Q: The target is a CopG family ribbon-helix-helix protein from Methanosarcina, with the sequence: MKERFSITLDSDLLDWIESLIKEKVFSSRVHAVEFCVAQIKNIGIENIMLMRWGKNEIEPVFLSKNEIQTINRVSKKLNVDKDEALKILIYRGLEEISKDSQGSEKEPENKENKSRKVILD

The starting minibinder is: NDNGPLTPEEVRNGRSFIAKAADFLRRRYIRKNGITSEEEIAEARAFFAQLRDASYAALDEVVEAAQ

Modelled complex:
Amino acid sequence: MKERFSITLDSDLLDWIESLIKEKVFSSRVHAVEFCVAQIKNIGIENIMLMRWGKNEIEPVFLSKNEIQTINRVSKKLNVDKDEALKILIYRGLEEISKDSQGSEKEPENKENKSRKVILD
Amino acid sequence: NDNGPLTPEEVRNGRSFIAKAADFLRRRYIRKNGITSEEEIAEARAFFAQLRDASYAALDEVVEAAQ
């Protein structure tokens, strides 16, 4: 048995939903909302990790239970929060790339610095 | 406190989340820099694939150092 209630959504989300109805991905607003909520229910809220990158950017990453358990173990081994553990692994990867170029001279300012800036920001 | 090394399955799962993070960073890089040319997109793919693989090595070091 379905129950009725009213919601207010950000116009950006409504525009997205309406475009998908126009393209016949969803048959209605109700269909769209039920589908999205059911997907989150099936994934499980505990399996959604919020990836925090930069000061004000948070982006959800859908991880399996086993991936989350592994992240927890890595963060404990590094004695940092989960977000910092991921950053440490990525930053070490960036250092390794710099070594592979054999840093015989200063790195070209624009290309690699630009990529690092996006990652760091 | 889990003091043992990561199991092979846990290493595989760690690599999986590193790959997801590298993919997110690639898409963010393309978006933030307004990259639209096929050549620049291919260069970004190559760079972030290299970053992914290098970060796998960092995960391996965490696994080894735990011993």
């Amino acid at each position: 048995m379905k129950e009725r209630f009213s919601i207010t959504l950000d116009s950006d989300l409504l525009d997205w939903i309406e475009s998908l109805i126009k393209e016949k991905v969803f048959s209605s607003r109700v269909h769209a909302v039920e589908f999205c909520v059911a997907q989150i229910k099936n994934i499980g809220i505990e399996n959604i990790m919020l990836m925090r990158w930069g000061k004000n950017e948070i982006e959800p990453v859908f991880l399996s239970k086993n991936e989350i358990q592994t992240i927890n173990r890595v963060s404990k081994k590094l004695n940092v929060d989960k977000d910092e553990a991921l950053k440490i692994l990525i930053y070490r990867g960036l250092e390794e790339i710099s070594k592979d170029s054999q840093g015989s001279e200063k790195e070209p300012e624009n290309k690699e610095n630009k990529s690092r800036k996006v990652i760091l920001d | 406190n889990d003091n043992g090394p990561l199991t092979p399955e846990e290493v595989r799962n760690g690599r999986s989340f590193i790959a997801k993070a590298a993919d997110f960073l690639r898409r963010r890089y393309i978006r933030k820099n307004g990259i639209t040319s096929e050549e620049e997109i291919a260069e970004a793919r190559a760079f972030f694939a290299q970053l992914r693989d290098a970060s796998y090595a960092a995960l391996d070091e965490v696994v080894e150092a735990a011993q």

A: All structures and binding effects here are computed rather than measured, and may be mistaken.

Q: What does changing the binder's alanine 58 to methionine do?

A: Predicted binding is far weaker. Ala58, in the binder's second helix, rests against target Leu89 and Arg92, and with methionine there the binder cannot be placed reliably. The spot probably lacks room for a long side chain. The starting design remains the parent sequence, the best so far, on which each step builds.

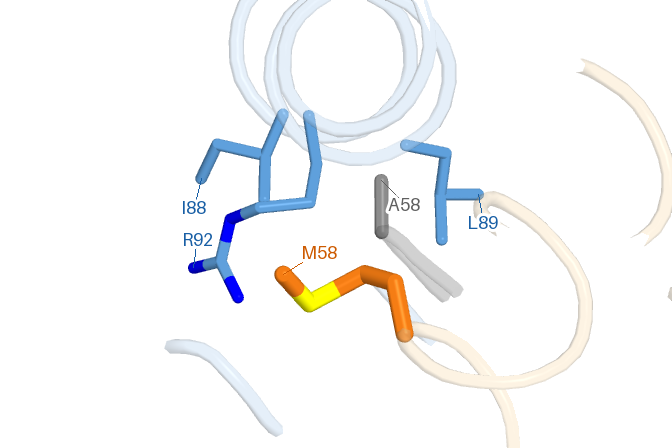
Binder alanine 58 (gray) to methionine (orange), with target Ile88, Leu89 and Arg92 in blue. Here and below, any dashes link polar atoms that lie close in one sampled model; the description keeps to bonds found in a majority of the models.

Q: What about serine 16 to lysine, alanine 21 to methionine, phenylalanine 24 to asparagine and leucine 25 to glutamine, in the binder's first helix?

A: The set is computed to be highly unfavorable. It removes Ser16's hydrogen bond to target Glu67 and puts polar groups where Phe24 and Leu25 meet target Trp53 and other nonpolar residues. No dependable complex emerges, and the blame cannot be divided.

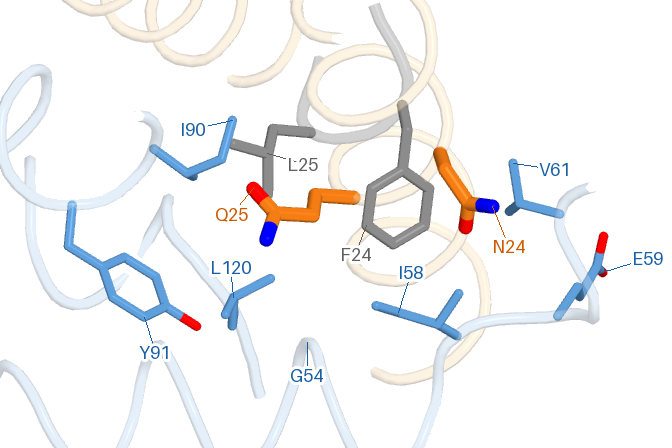
Binder phenylalanine 24 to asparagine and leucine 25 to glutamine, with target Glu59, Val61 and Ile90.

Q: And phenylalanine 24 to methionine alone?

A: This is expected to enhance affinity, and it enters the parent sequence. Binder Phe24 lies against target Met51, Trp53 and Glu59, whereas Met24 meets Glu59 and Val61. A flexible nonpolar chain may fit this target strand better than a rigid ring.

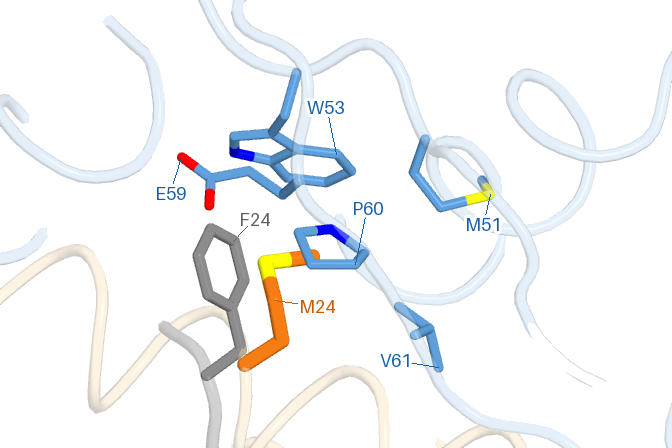
Binder phenylalanine 24 to methionine, with target Met51, Trp53, Glu59 and Val61.

Q: How does glutamate 10 to methionine fare?

A: It is far inferior by the score. Glu10, early in the binder's first helix, forms a salt bridge with target Arg73. Methionine has no charge to offer, which may be why the binding mode becomes uncertain.

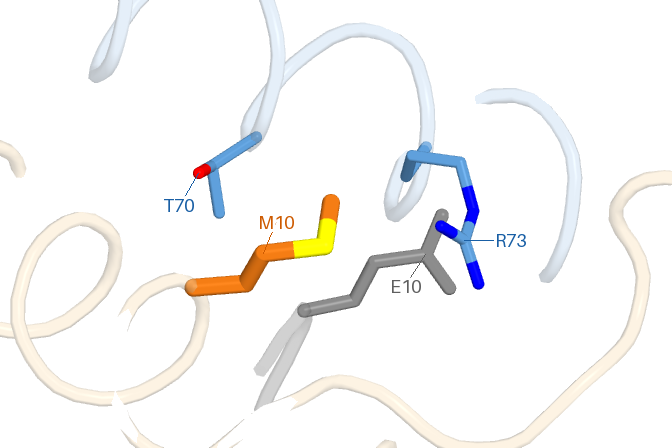
Binder glutamate 10 to methionine, with target Thr70 and Arg73.

Q: What comes of asparagine 3 to glutamate with alanine 54 to arginine?

A: Predicted binding is about the same, so neither is kept. Binder Arg54 retains alanine's contact with target Gly93, reaches Glu96 and forms a salt bridge with Asp100, while binder position 3 loses its backbone hydrogen bond to target Lys77. The effects may cancel, or both may be small.

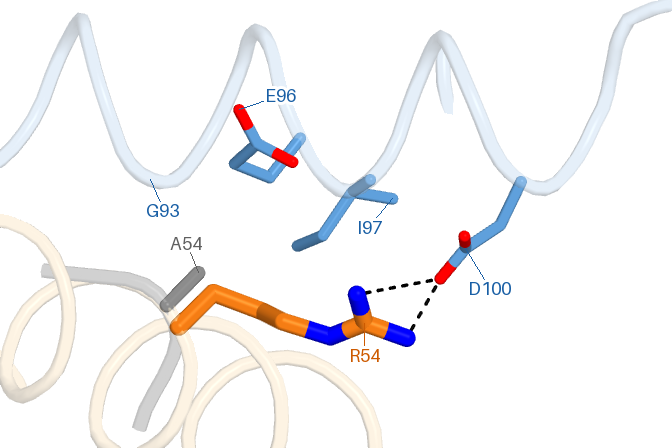
Binder alanine 54 to arginine, with target Gly93, Glu96 and Asp100.

Q: Suppose a step combines lysine 20 to arginine, glutamine 50 to leucine, alanine 54 to histidine and glutamine 67 to asparagine?

A: That is expected to reduce affinity sharply. Binder Lys20 pairs with target Glu67 and hydrogen-bonds to the backbone of Phe62. Arginine keeps the charge but may not match that geometry. With four substitutions and no trustworthy structure, this is only a guess.

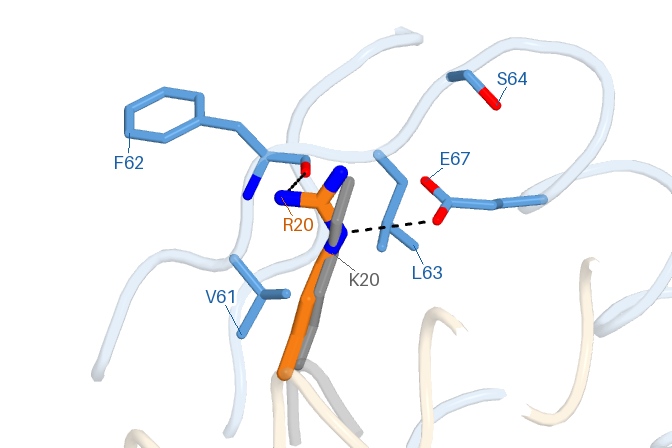
Binder lysine 20 to arginine, with target Phe62, Leu63 and Glu67.

Q: And proline 5 to glutamate with lysine 20 to isoleucine?

A: Predicted binding is much weaker, and the binder's placement is unresolved. Binder Pro5 only grazes target Arg73 and Lys77, so suspicion falls on Ile20, which can supply neither lysine's salt bridge nor its hydrogen bond. The proline substitution could still contribute.

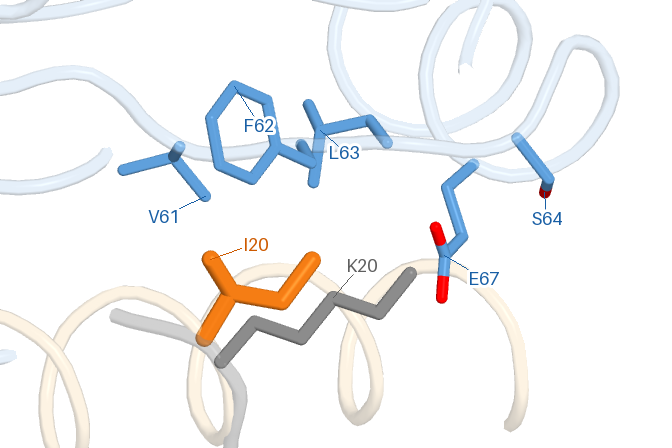
Binder lysine 20 to isoleucine, overlaid on the parent's pose, with target Phe62 and Glu67.

Q: What about glutamate 10 to tyrosine, glycine 14 to tyrosine, phenylalanine 47 to aspartate and valine 62 to tyrosine?

A: Together they are computed to be strongly unfavorable, with no reliable bound arrangement. The charge facing target Arg73 disappears, and aspartate replaces a ring lying against target Ile97 and Ile119. Tyrosines may also crowd the places where binder Gly14 approaches target Thr70 and binder Val62 meets target Leu78 and Leu89.

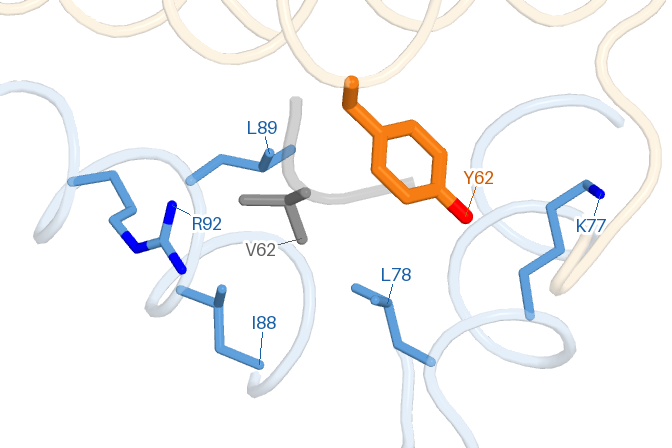
Binder valine 62 to tyrosine, overlaid on the parent's pose, with target Leu78, Ile88, Leu89 and Arg92.

Q: Does glutamine 50 to arginine matter?

A: It is essentially level by the score and is not adopted. Gln50, in the binder's second helix, leans on target Ile97. Arginine only brushes that residue and finds no charged partner.

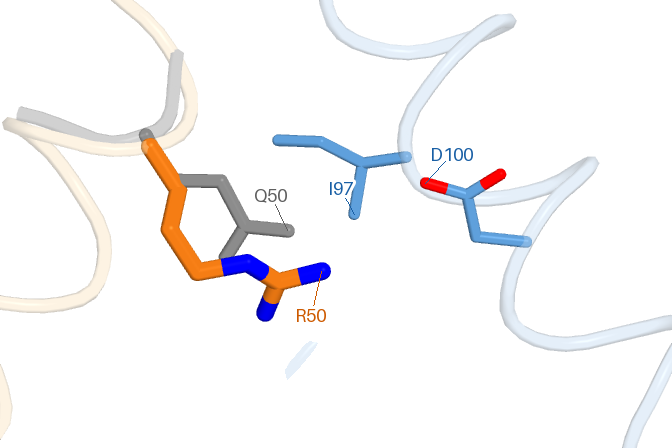
Binder glutamine 50 to arginine, with target Ile97 and Asp100.

Q: What does arginine 31 to lysine do?

A: Predicted binding is far weaker, and the complex is no longer well defined. Binder Arg31 forms a salt bridge with target Glu59. Since lysine is also positive, arginine's longer reach or broader hydrogen-bonding group may matter, though the contacts hardly explain so large a drop.

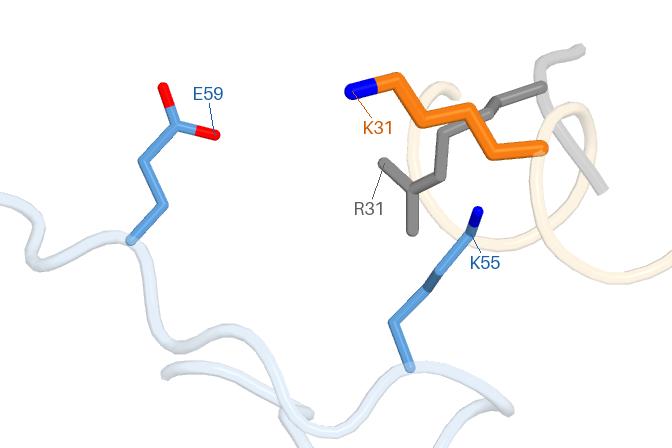
Binder arginine 31 to lysine, with target Lys55 and Glu59.

Q: And arginine 28 to tyrosine?

A: This substitution is expected to reduce affinity greatly. Binder Arg28 lies against target Trp53, forms salt bridges with Glu57 and Glu59, and hydrogen-bonds to the backbone of Asp121. Tyrosine only touches and hydrogen-bonds to Glu57. This acidic strand appears to prefer a positive partner.

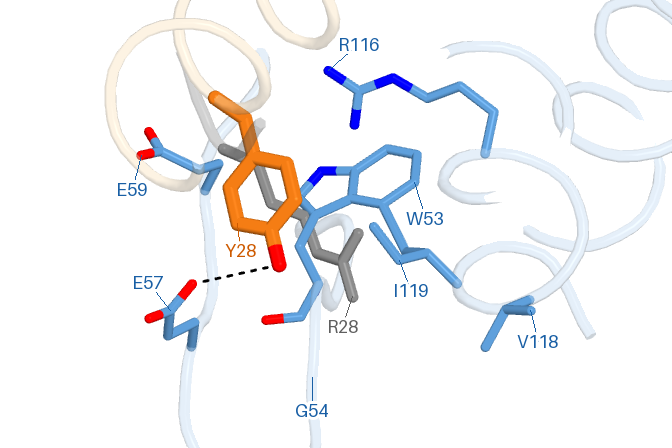
Binder arginine 28 to tyrosine, with target Trp53, Glu57 and Glu59.

Q: How about leucine 6 to phenylalanine, glutamate 9 to glutamine, glutamine 50 to arginine and leucine 59 to methionine?

A: The combination is superior by the score and becomes the parent sequence. In the binder's opening loop, Phe6 keeps leucine's contacts with target Arg73 and Val74 and adds Lys77, plausibly through its broader surface. Binder Met59 meets target Val74 where leucine met Leu89, and binder Gln9 has no lasting contact. Binder Arg50 now pairs with target Glu112, although that substitution alone is neutral. No single change can take the credit.

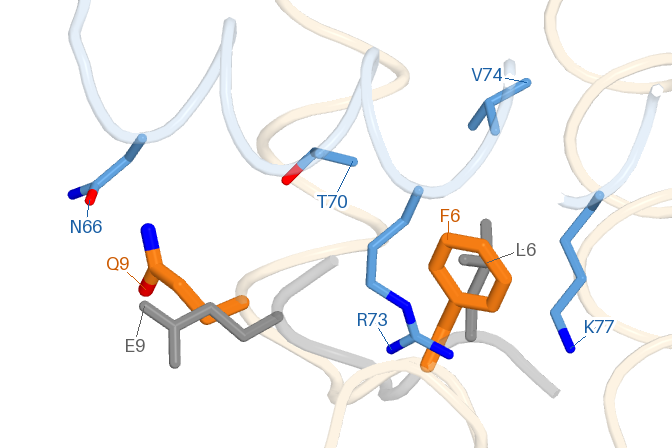
Binder leucine 6 to phenylalanine and glutamate 9 to glutamine, with target Asn66, Arg73, Val74 and Lys77.

Q: What follows from phenylalanine 17 to alanine with lysine 32 to arginine?

A: Predicted binding is stronger, and both join the parent sequence. Binder Phe17 contacts target Glu67, Thr70, Ile71 and Leu86; alanine keeps the latter two and adds Leu63. Binder Ala21 also reaches target Ile90, so removing the ring may let the helix settle better. Binder Arg32 preserves lysine's salt bridge to target Glu57, and its share is not isolated.

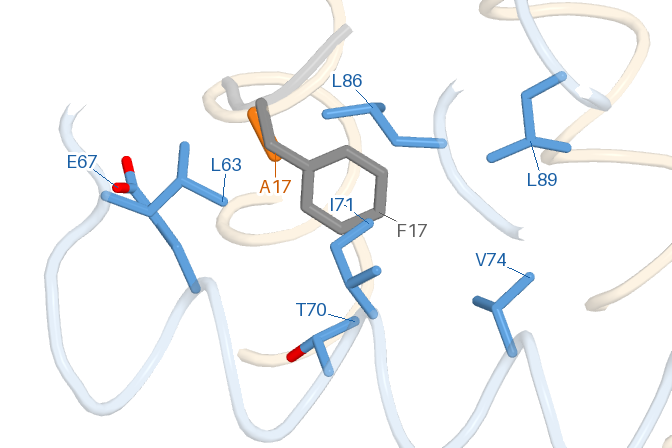
Binder phenylalanine 17 to alanine, with target Leu63, Glu67, Thr70, Ile71 and Leu86.

Q: And phenylalanine 6 to lysine, lysine 20 to glycine, arginine 28 to proline and phenylalanine 47 to tyrosine?

A: This step is computed to be severely unfavorable and yields no credible placement. The binder loses side chains that engage target Glu67 and Glu59, and gains a positive charge beside target Arg73 and Lys77. Glycine and proline also tend to destabilize helices, so several causes are plausible.

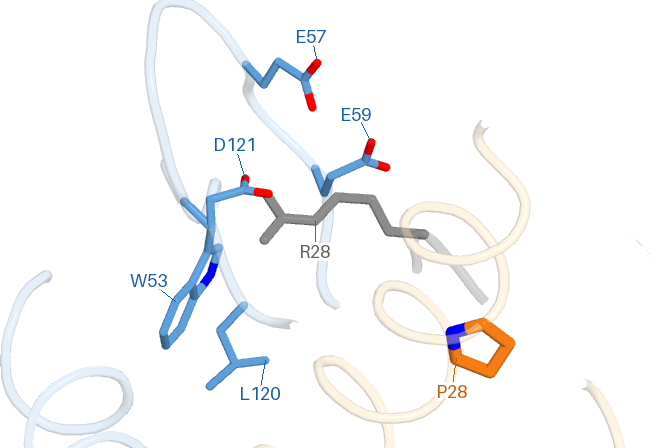
Binder arginine 28 to proline, overlaid on the parent's pose, with target Trp53, Glu57 and Glu59.

Q: What about aspartate 2 to proline, alanine 21 to threonine, arginine 32 to glutamate and valine 63 to methionine?

A: Expected affinity hardly moves, so the parent sequence stands. Binder positions 2 and 32 lose their salt bridges to target Lys76 and Glu57. Binder Thr21, still fairly small, keeps target Ile90 and trades Leu86 for Met51, while binder Met63 only skims target Thr70 and Val74.

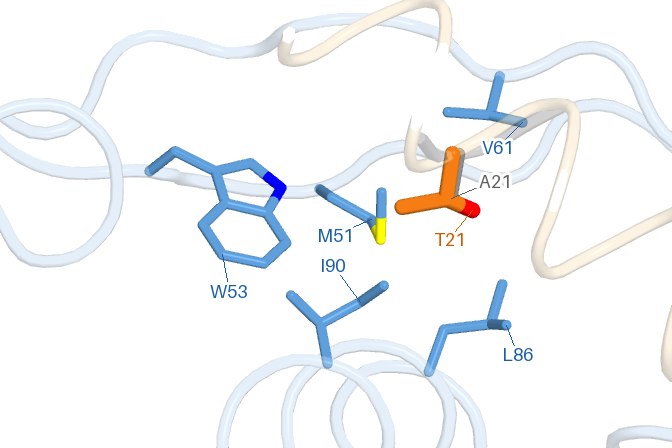
Binder alanine 21 to threonine, with target Met51, Leu86 and Ile90.

Q: And just aspartate 2 to proline with arginine 32 to glutamate?

A: Predicted binding is again about unchanged, and the pair is not kept. Binder Pro2 retains a backbone hydrogen bond to target Arg73, but binder Glu32 sits near the like-charged target Glu57. Either the lost salt bridges matter little, or new contacts compensate, such as binder Phe47 with target Glu112.

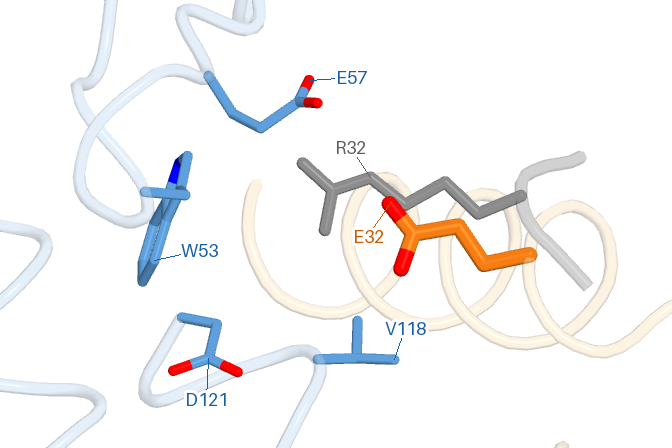
Binder arginine 32 to glutamate, with target Trp53 and Glu57.

Q: How does alanine 17 to tryptophan fare?

A: It is inferior by the score. Tryptophan keeps alanine's contacts and adds target Val74, Ala85 and Leu89, yet binder Lys20 loses its packing against target Glu67, and binder Ala21 leaves target Ile90. The bulky ring may prop the helix away, so more contacts need not mean a better fit.

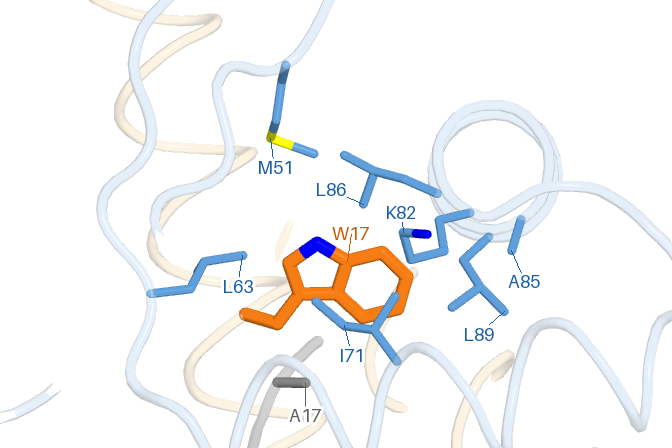
Binder alanine 17 to tryptophan, with target Leu63, Ile71, Ala85, Leu86 and Leu89.

Q: What does asparagine 13 to aspartate do?

A: It is computed to be roughly neutral, so Asn13 stays in the binder. Both side chains sit against target Asn66 and Glu67, suggesting that their similar shape counts for more than charge here.

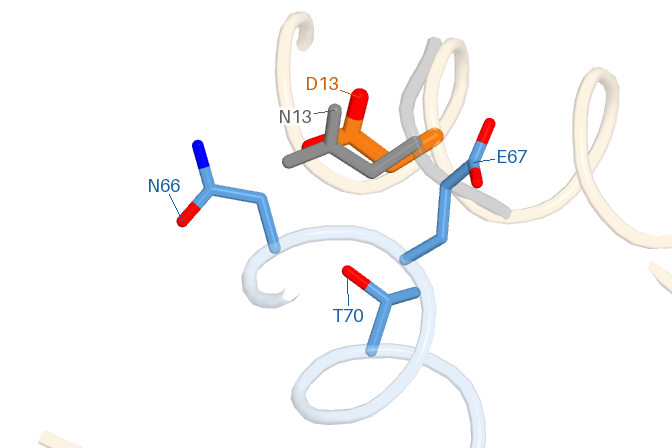
Binder asparagine 13 to aspartate, with target Asn66, Glu67 and Thr70.

Q: And glycine 4 to tyrosine, alanine 17 to valine, methionine 24 to histidine and tyrosine 29 to arginine?

A: Predicted binding is weaker. Binder His24 hydrogen-bonds to target Glu59 but gives up methionine's contacts with Trp53 and Val61, and binder Val17 trades target Ile71 for Glu67. Binder Tyr4 and Arg29 add packing with target Arg73 and Val118. Lost nonpolar contact may outweigh those gains, but the causes are not separated.

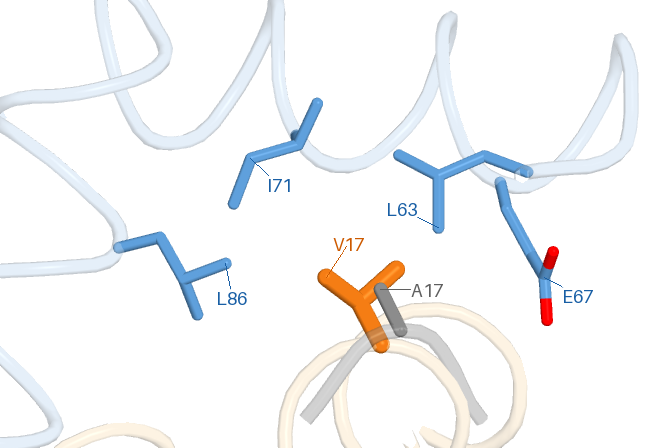
Binder alanine 17 to valine, with target Leu63, Glu67, Ile71 and Leu86.

Q: Which design ranks best overall?

A: The current parent sequence, whose predicted binding is far stronger than the start's, with a confidently modelled interface. It carries Phe6, Gln9, Ala17, Met24, Arg32, Arg50 and Met59, and reads: NDNGPFTPQEVRNGRSAIAKAADMLRRRYIRRNGITSEEEIAEARAFFARLRDASYAAMDEVVEAAQ

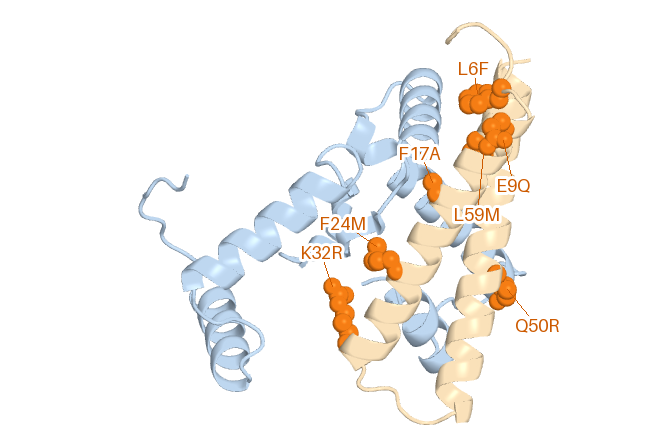
The whole final complex, with the target pale blue, the binder pale orange and side chains that differ from the start as orange spheres.

Q: What does this target want from a binder?

A: The predictions favor specific charges along the binder's first helix: Glu10 facing target Arg73, and Arg28 and Arg31 facing the acidic strand around target Glu59. Binder Lys20, at target Glu67 and Phe62, also looks important, although it changes only alongside other residues.

Between these, they favor flexible, nonpolar methionine at binder position 24 and apparently a small residue at 17. In the second helix, Ala58 is best left small against target Leu89 and Arg92, while binder Leu51, never varied, covers the target's Ile90, Leu94 and Ile97. Binder Phe6 and Met59, near target Val74, are supported only as part of a group. Binder positions 2, 13, 32 and 50 appear more tolerant.

The predictions argue against bulk at binder positions 17 and 58, against removing the key charges or even changing arginine 31 to lysine, and, less certainly, against polar side chains at 24.